The target is a PNPLA domain-containing protein from a Chloroflexota bacterium.

Target sequence: MTPVLFFSRLRTYLKTMAWVAAPQGKIFGDSVYIVSKIPIEQIAAYRPPVAFIVDGGAAIDNNHPGLIQQSFSISIFVQNVQDHMGESVMLGANRAAGTSEGAGLLDIEEEMINQIIDVTVLTTKVMLVEKGLPSATVARGNNPAVFRTIKFSVLLSLY

Starting binder: MRRRRRRRMTEEELKAEFEEFVKEMAKEAKENQKGQLKNYSSSEDFIADAMKNFPEFKRDYYS

Co-folded model of the target and the binder:
């Protein structure tokens, strides 16, 4: 599978990704984008929770010609209104199981990571590489917001 | 390999490949009880909804 097909399929996979718990609402819905750079300066135009897929570069696998080790990241932006102390952006507020409304970063990222690393439909096992530290940003209505980058790796083909 | 690269797929070939991917998503969600299918009356309804993403998939491929 080529990088173009992989990233386009990953975007569709994330758009269809749903909470395992009932009522199993979509985690991101249409708020999934493939970008060359995280659009920090335009972040107010995006509806949280939103996922940004970023190409992390590729390395030739010298032991397996015709294969590349593709790095990528998924950056999650979360904001909860009425979060006076910043706790609910991490943990959630008024959380209903199986919805993203009121969900915090920790629940969203865990659900996404588990559904990515267990997937076989992407044809090659996606590996979790690392989680970055959360970054706060000012967003819609000056409520606390958090941004976290999760790094992955996948083995792809040139053809 | 005597050719430098594979020819690009036609739109018909690309749509068939994307539909196969969407069908595999539906199968995996059903077998592993992932949440993706419980929002839909059937696998066909899931597939139809996911296929709404084909225009952007095509746009990425041919860009």
């Amino acid at each position: 599978m080529t990088p173009v097909l992989f990233f386009s399929r990953l975007r569709t996979y994330l758009k269809t990704m749903a909470w395992v718990a009932a009522p199993q609402g979509k985690i991101f819905g249409d708020s999934v984008y493939i970008v060359s750079k995280i659009p920090i300066e335009q972040i107010a135009a995006y509806r949280p929770p939103v996922a940004f897929i970023v190409d992390g570069g590729a390395a030739i696998d010298n032991n397996h010609p015709g294969l590349i080790q593709q790095s990528f990241s998924i950056s999650i932006f979360v904001q909860n209104v009425q979060d006076h102390m910043g706790e609910s952006v991490m943990l959630g507020a008024n959380r209903a199981a199986g919805t993203s409304e009121g969900a915090g970063l920790l629940d969203i990222e865990e659900e996404m990571i588990n559904q990515i690393i267990d997937v076989t439909v992407l044809t090659t096992k996606v590996m979790l590489v690392e989680k970055g530290l959360p970054s706060a940003t000012v967003a819609r209505g000056n409520n606390p917001a958090v941004f976290r980058t999760i790094k992955f790796s996948v083995l792809l083909s040139l053809y | 390999m005597r050719r430098r690269r594979r020819r690009r797929m036609t739109e018909e070939e690309l749509k068939a490949e994307f539909e196969e991917f969407v069908k595999e998503m539906a199968k995996e969600a059903k077998e592993n009880q992932k949440g993706q299918l419980k929002n839909y009356s059937s696998s066909e309804d899931f597939i139809a909804d996911a296929m709404k993403n084909f225009p952007e998939f095509k746009r990425d491929y041919y860009s």

All structures and effects described here are computed predictions, and none has been measured experimentally.

## Candidate 1: M9Q+Y40L

M9Q+Y40L ranks far lower than the starting binder, which remains the parent sequence. Both positions lie in binder loops, where Met9 rests against target Leu5 and Tyr40 grazes target Lys26. The candidate cannot be placed reliably on the target. Losing a hydrophobic partner for Leu5 may contribute, but the two substitutions cannot be separated.

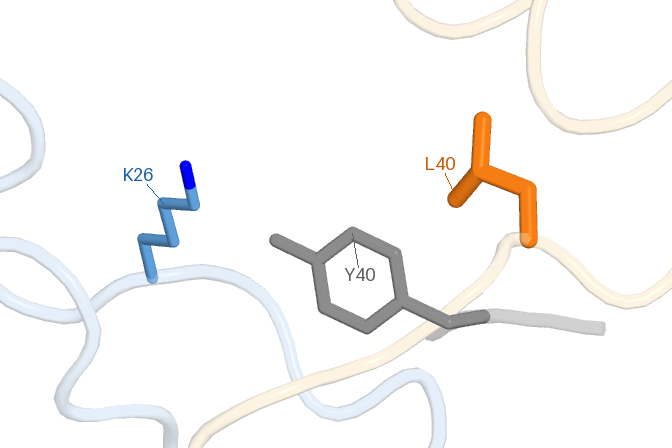
Y40L overlaid on the parent pose near target Lys26, with the old side chain gray, the new one orange and the target blue. The close-ups each come from a single predicted structure, whose polar contacts are dashed; the text goes by what most predictions agree on, which may be fewer bonds.

## Candidate 2: F18V+E28D

F18V+E28D is expected to hurt badly and is dropped. In the parent's first helix, Phe18 covers target Thr12, while Glu28 lies along the target's Val119–Val121 loop and hydrogen-bonds to Thr120. No dependable pose emerges. Both replacements are shorter, so either might fall short of its partners.

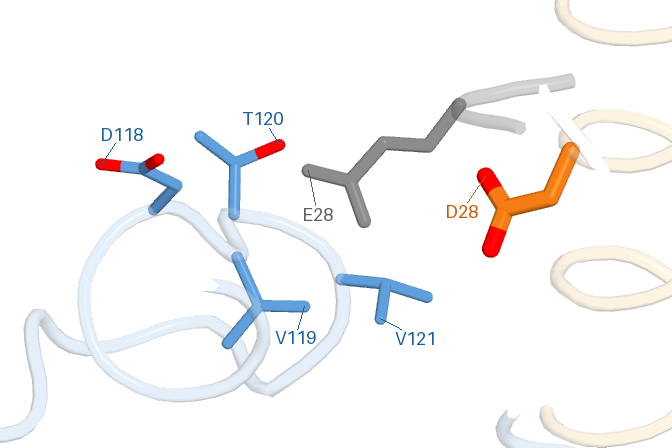
E28D overlaid on the parent pose, beside target Asp118 through Val121.

## Candidate 3: R4V

R4V leaves the ranking essentially unchanged and is not adopted. Arg4, in the binder's N-terminal loop, only brushes target Tyr159, and valine makes no lasting contact. Binder Glu28 gains a hydrogen bond to the target's Val121 backbone, without evident benefit.

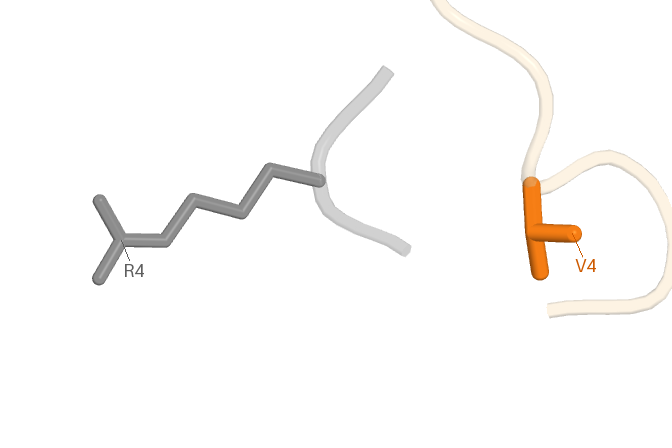
R4V with the parent overlaid on the new pose and no target residue close enough to draw.

## Candidate 4: E28R

The predicted effect of E28R is positive, and this becomes the parent sequence. Arginine keeps a hydrogen bond to target Thr120 and contact with Val121, but gives up Val119 and the bond to the Thr120 backbone. Binder Asn39 trades its bond to the target's Gln24 backbone for contact with Gly25. These shifts do not readily explain the gain.

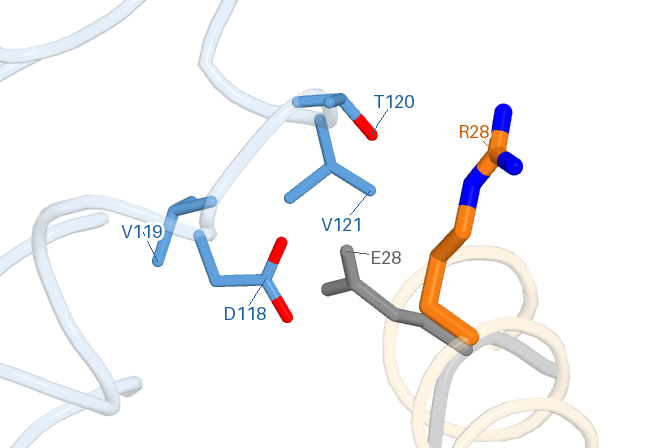
E28R beside target Asp118, Val119, Thr120 and Val121.

## Candidate 5: Q36L

Q36L gives a poorer predicted binder and is set aside. In the loop between the binder's helices, Gln36 touches target Tyr13 and hydrogen-bonds to Thr16. Leucine sits against Thr16 but cannot bond to its hydroxyl, suggesting that a polar amide suits this spot better.

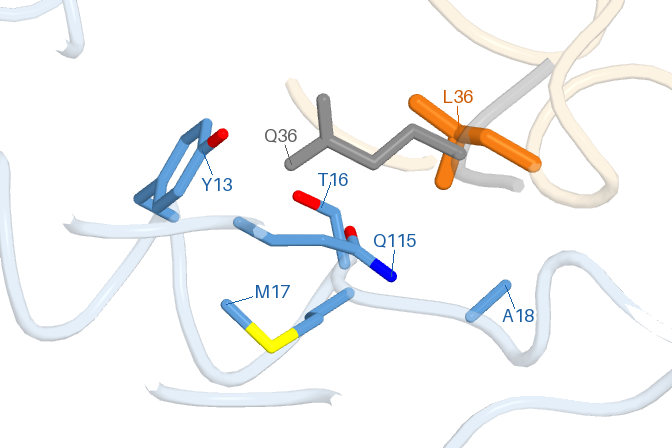
Q36L among target Tyr13, Thr16, Met17 and Ala18.

## Candidate 6: G35F+N53G

G35F+N53G ranks far lower, so the parent stands. Binder Gly35 skims the target's Ala18–Val20 loop, and Asn53, in the binder's second helix, contacts target Thr12. With no trustworthy pose, the cause is uncertain: phenylalanine could crowd the connecting loop, and glycine could both remove a contact and loosen the helix.

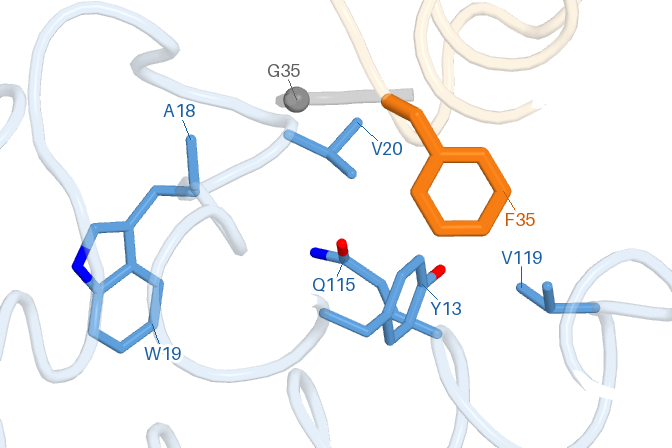
G35F near target Ala18, Trp19 and Val20.

## Candidate 7: Q33G+K34L

Q33G+K34L is expected to enhance affinity greatly, and both loop substitutions are carried forward. Gln33 has no stable target contact, and Lys34 only grazes target Val20 and Asn114. Afterwards, Leu34 settles against target Gln115 and Gly33 lightly touches Val20. Glycine may let the loop bend so that leucine can bury its nonpolar surface, though neither is tested alone.

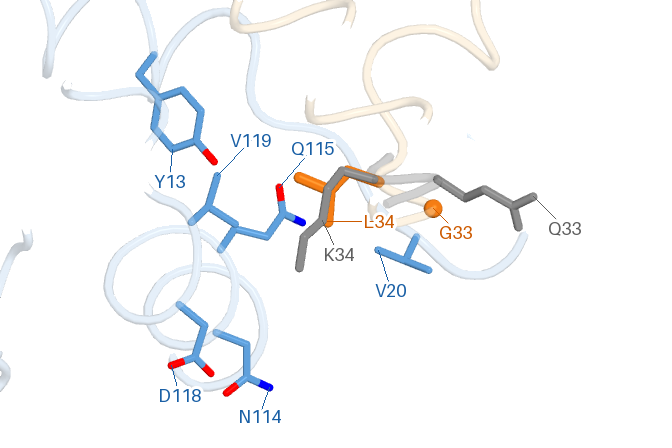
Q33G+K34L near target Val20, Asn114 and Gln115.

## Candidate 8: M25D

M25D has a strongly negative predicted effect and is discarded. From the binder's first helix, Met25 reaches target Tyr13 and Val121. With aspartate, the binder adopts a different pose, in which Asp25 pairs with target Lys125 and touches Met127. The original hydrophobic patch probably cannot accommodate a buried charge.

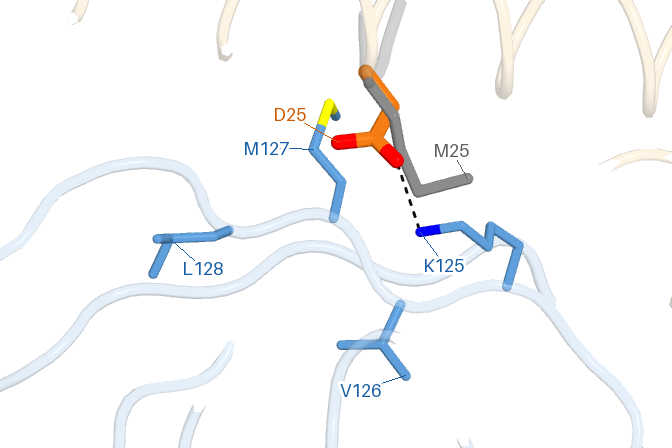
M25D with the parent overlaid on the new pose, beside target Lys125 through Leu128.

## Candidate 9: Q36L

In the current parent sequence, Q36L ranks lower and is not kept. Gln36 now lies against target Thr16 and Met17, whereas leucine hardly reaches Tyr13, Thr16 and Ala18. Binder Asn32 gains contact with target Val119, but binder Phe21 and Phe57 lose target Val121 and Arg9, respectively. Glutamine makes no hydrogen bond to the target in this parent, so its shape may matter as well as its polarity.

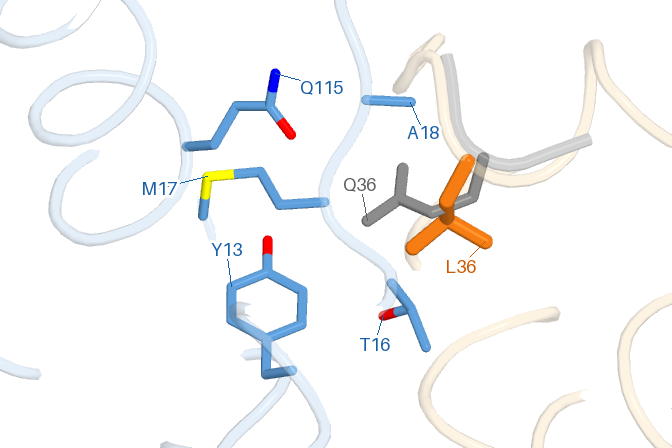
Q36L beside target Tyr13, Thr16, Met17 and Ala18.

## Candidate 10: M25Y+N39F

M25Y+N39F is a much poorer predicted binder, and the parent is retained. Tyr25 keeps methionine's partners and adds a hydrogen bond to target Thr16. Phe39 spreads over target Gln24–Lys26 but forfeits asparagine's bond to the Gly25 backbone, and binder Lys38 loses its bond to the target's Val20 backbone. The added bulk may disturb the loop's fit, though either substitution could be responsible.

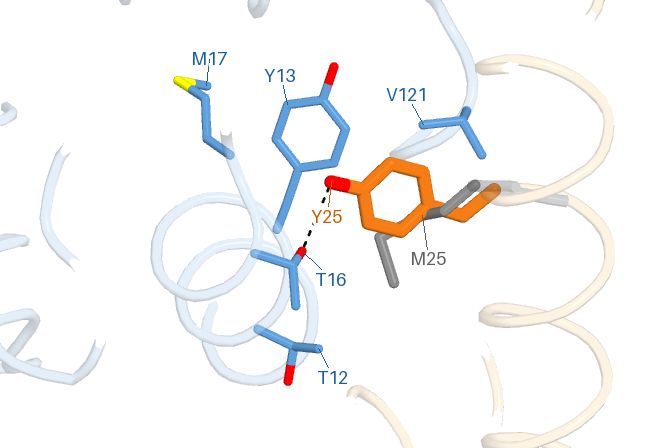
M25Y among target Tyr13, Thr16 and Val121.

## Candidate 11: E24K

E24K is expected to reduce affinity sharply and is rejected. Either side chain at this first-helix position touches target Val121. Binder Arg3, Arg28 and Asn39 gain contacts, while Lys38 loses its bond to target Val20. The local contacts offer no explanation, although lysine might repel binder Arg28 one turn away.

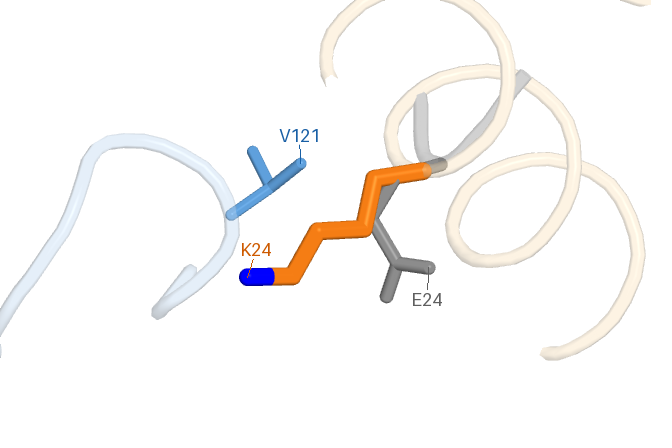
E24K next to target Val121.

## Candidate 12: N53D

N53D is expected to hurt and is left behind. Aspartate preserves the contact with target Thr12, adds a hydrogen bond to it and forms a salt bridge with target Lys15, while binder Asp60 loses its packing against target Ser8. Despite the new bonds, another carboxylate between binder Asp49 and Glu56 may be costly.

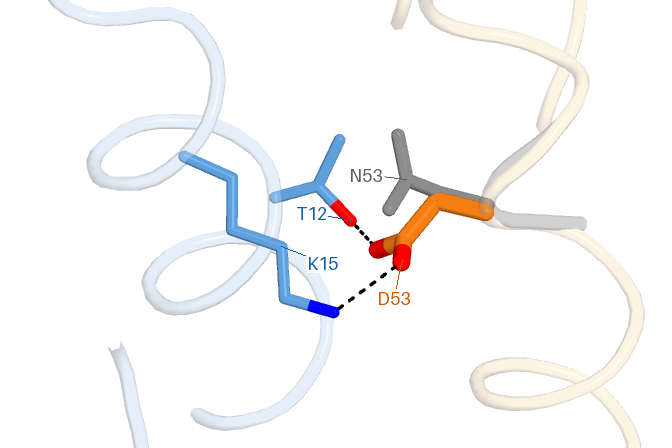
N53D beside target Thr12 and Lys15.

## Candidate 13: F57P+Y61L

F57P+Y61L ranks far below the parent sequence and goes no further. In the binder's second helix, Phe57 covers target Leu5, Ser8 and Arg9, and Tyr61 also meets Leu5. The candidate has no reliable placement. Proline removes a ring and probably disrupts the helix, but Y61L may contribute too.

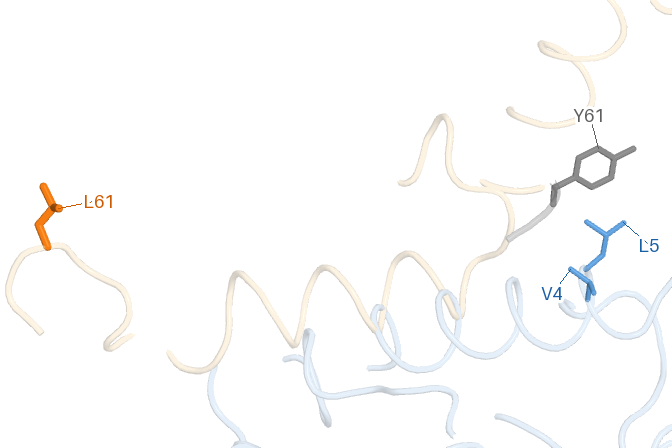
Y61L overlaid on the parent pose, near target Val4 and Leu5.

## Candidate 14: N39D+D60A

The predicted effect of N39D+D60A is neutral, and the parent stays. Binder position 39 loses its hydrogen bond to the target's Gly25 backbone. In the second helix, alanine gives up Asp60's hydrogen bond to target Ser8 and salt bridge with Arg11. These bonds appear dispensable here, unless the substitutions offset each other.

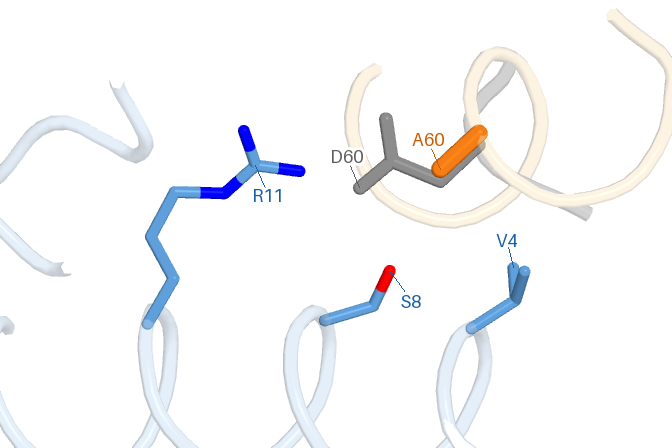
D60A near target Val4, Ser8 and Arg11.

## Candidate 15: D60N

D60N is expected to hurt considerably and is not adopted. Asparagine hydrogen-bonds to target Ser8 and Arg11 but cannot form the salt bridge, and binder Lys38 loses its bond to target Val20. Lost charge alone is an incomplete explanation, since alanine is tolerated here alongside N39D.

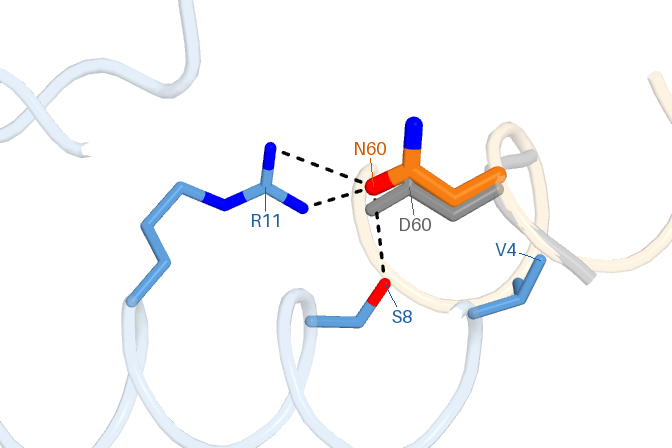
D60N near target Val4, Ser8 and Arg11.

## Candidate 16: E17D

E17D ranks about level with the parent, which is retained. The shorter acid still reaches from the first helix to form a salt bridge with target Arg9, and binder Met25 gains contact with target Thr16. Side-chain length seems to matter little here.

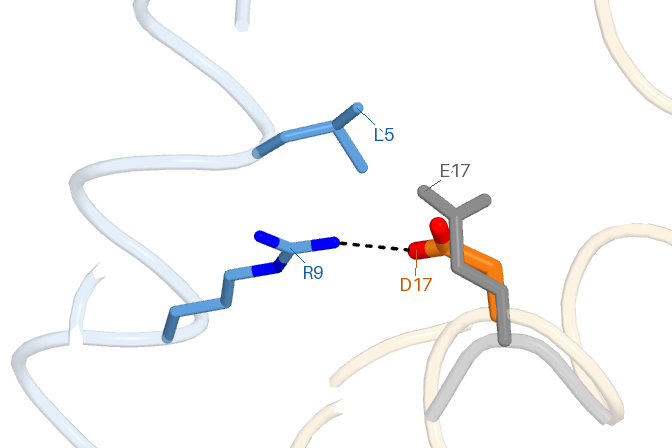
E17D beside target Leu5 and Arg9.

## Candidate 17: E17L+R28E

E17L+R28E is expected to help and becomes the parent sequence. Leu17 gives up the salt bridge and only brushes target Leu5 and Arg9, while binder Phe21 loses target Leu122. In the parent, Arg28 scarcely touches the target's Val119–Val121 loop. Glutamate lies along it, bonding to the Thr120 side chain and the Thr120 and Val121 backbones. That fit could explain the gain, but arginine ranks higher in candidate 4, so the preference may depend on context, or Leu17 may be responsible.

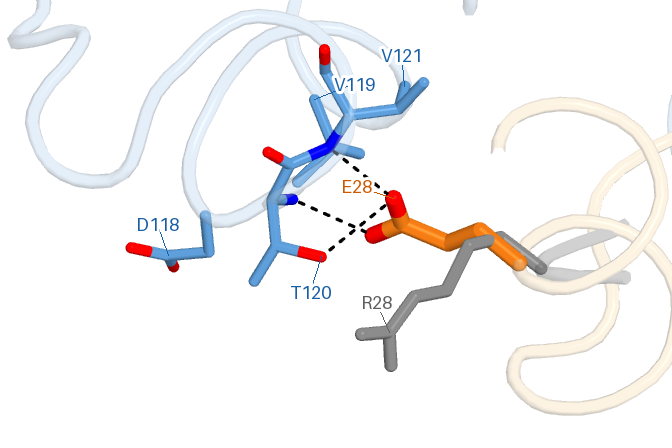
R28E beside target Asp118, Val119, Thr120 and Val121.

## What the target favors

Candidate 17 is the best design overall and ranks far higher than the start. It carries E17L+Q33G+K34L, with position 28 back at glutamate.

Final binder: MRRRRRRRMTEEELKALFEEFVKEMAKEAKENGLGQLKNYSSSEDFIADAMKNFPEFKRDYYS

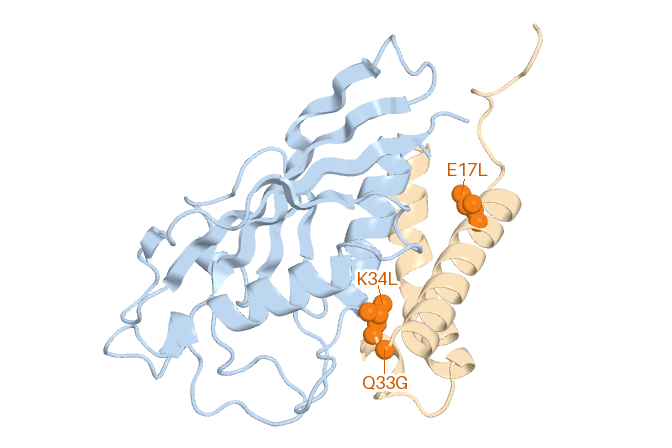
The final complex, with the target pale blue, the binder pale orange and side chains that differ from the start as orange spheres.

The predictions favor a hydrophobic center, with binder Phe18, Phe21, Met25, Phe46 and Phe57 covering the target's helical surface from Leu5 to Thr16, together with Val121. Around it, binder acids meet target bases: Asp49 pairs with Lys26, Glu56 with Arg11 and Lys15, and Asp60 with Arg11. Binder position 28 suits a long polar side chain able to bond to target Thr120, while position 17 need not be acidic.

In the binder's connecting loop, the predictions favor Gly33 together with Leu34, and glutamine at 36. The bond from binder Lys38 to the target's Val20 backbone may be worth preserving, since several much lower-ranked candidates lose it.

They disfavor aspartate at binder positions 25 and 53, lysine at 24, leucine at 36 and asparagine at 60. Paired substitutions also argue, less directly, against trimming the central aromatics, adding bulky rings to the loop, or putting glycine or proline in the second helix. Extra contacts alone do not reliably make a better predicted binder.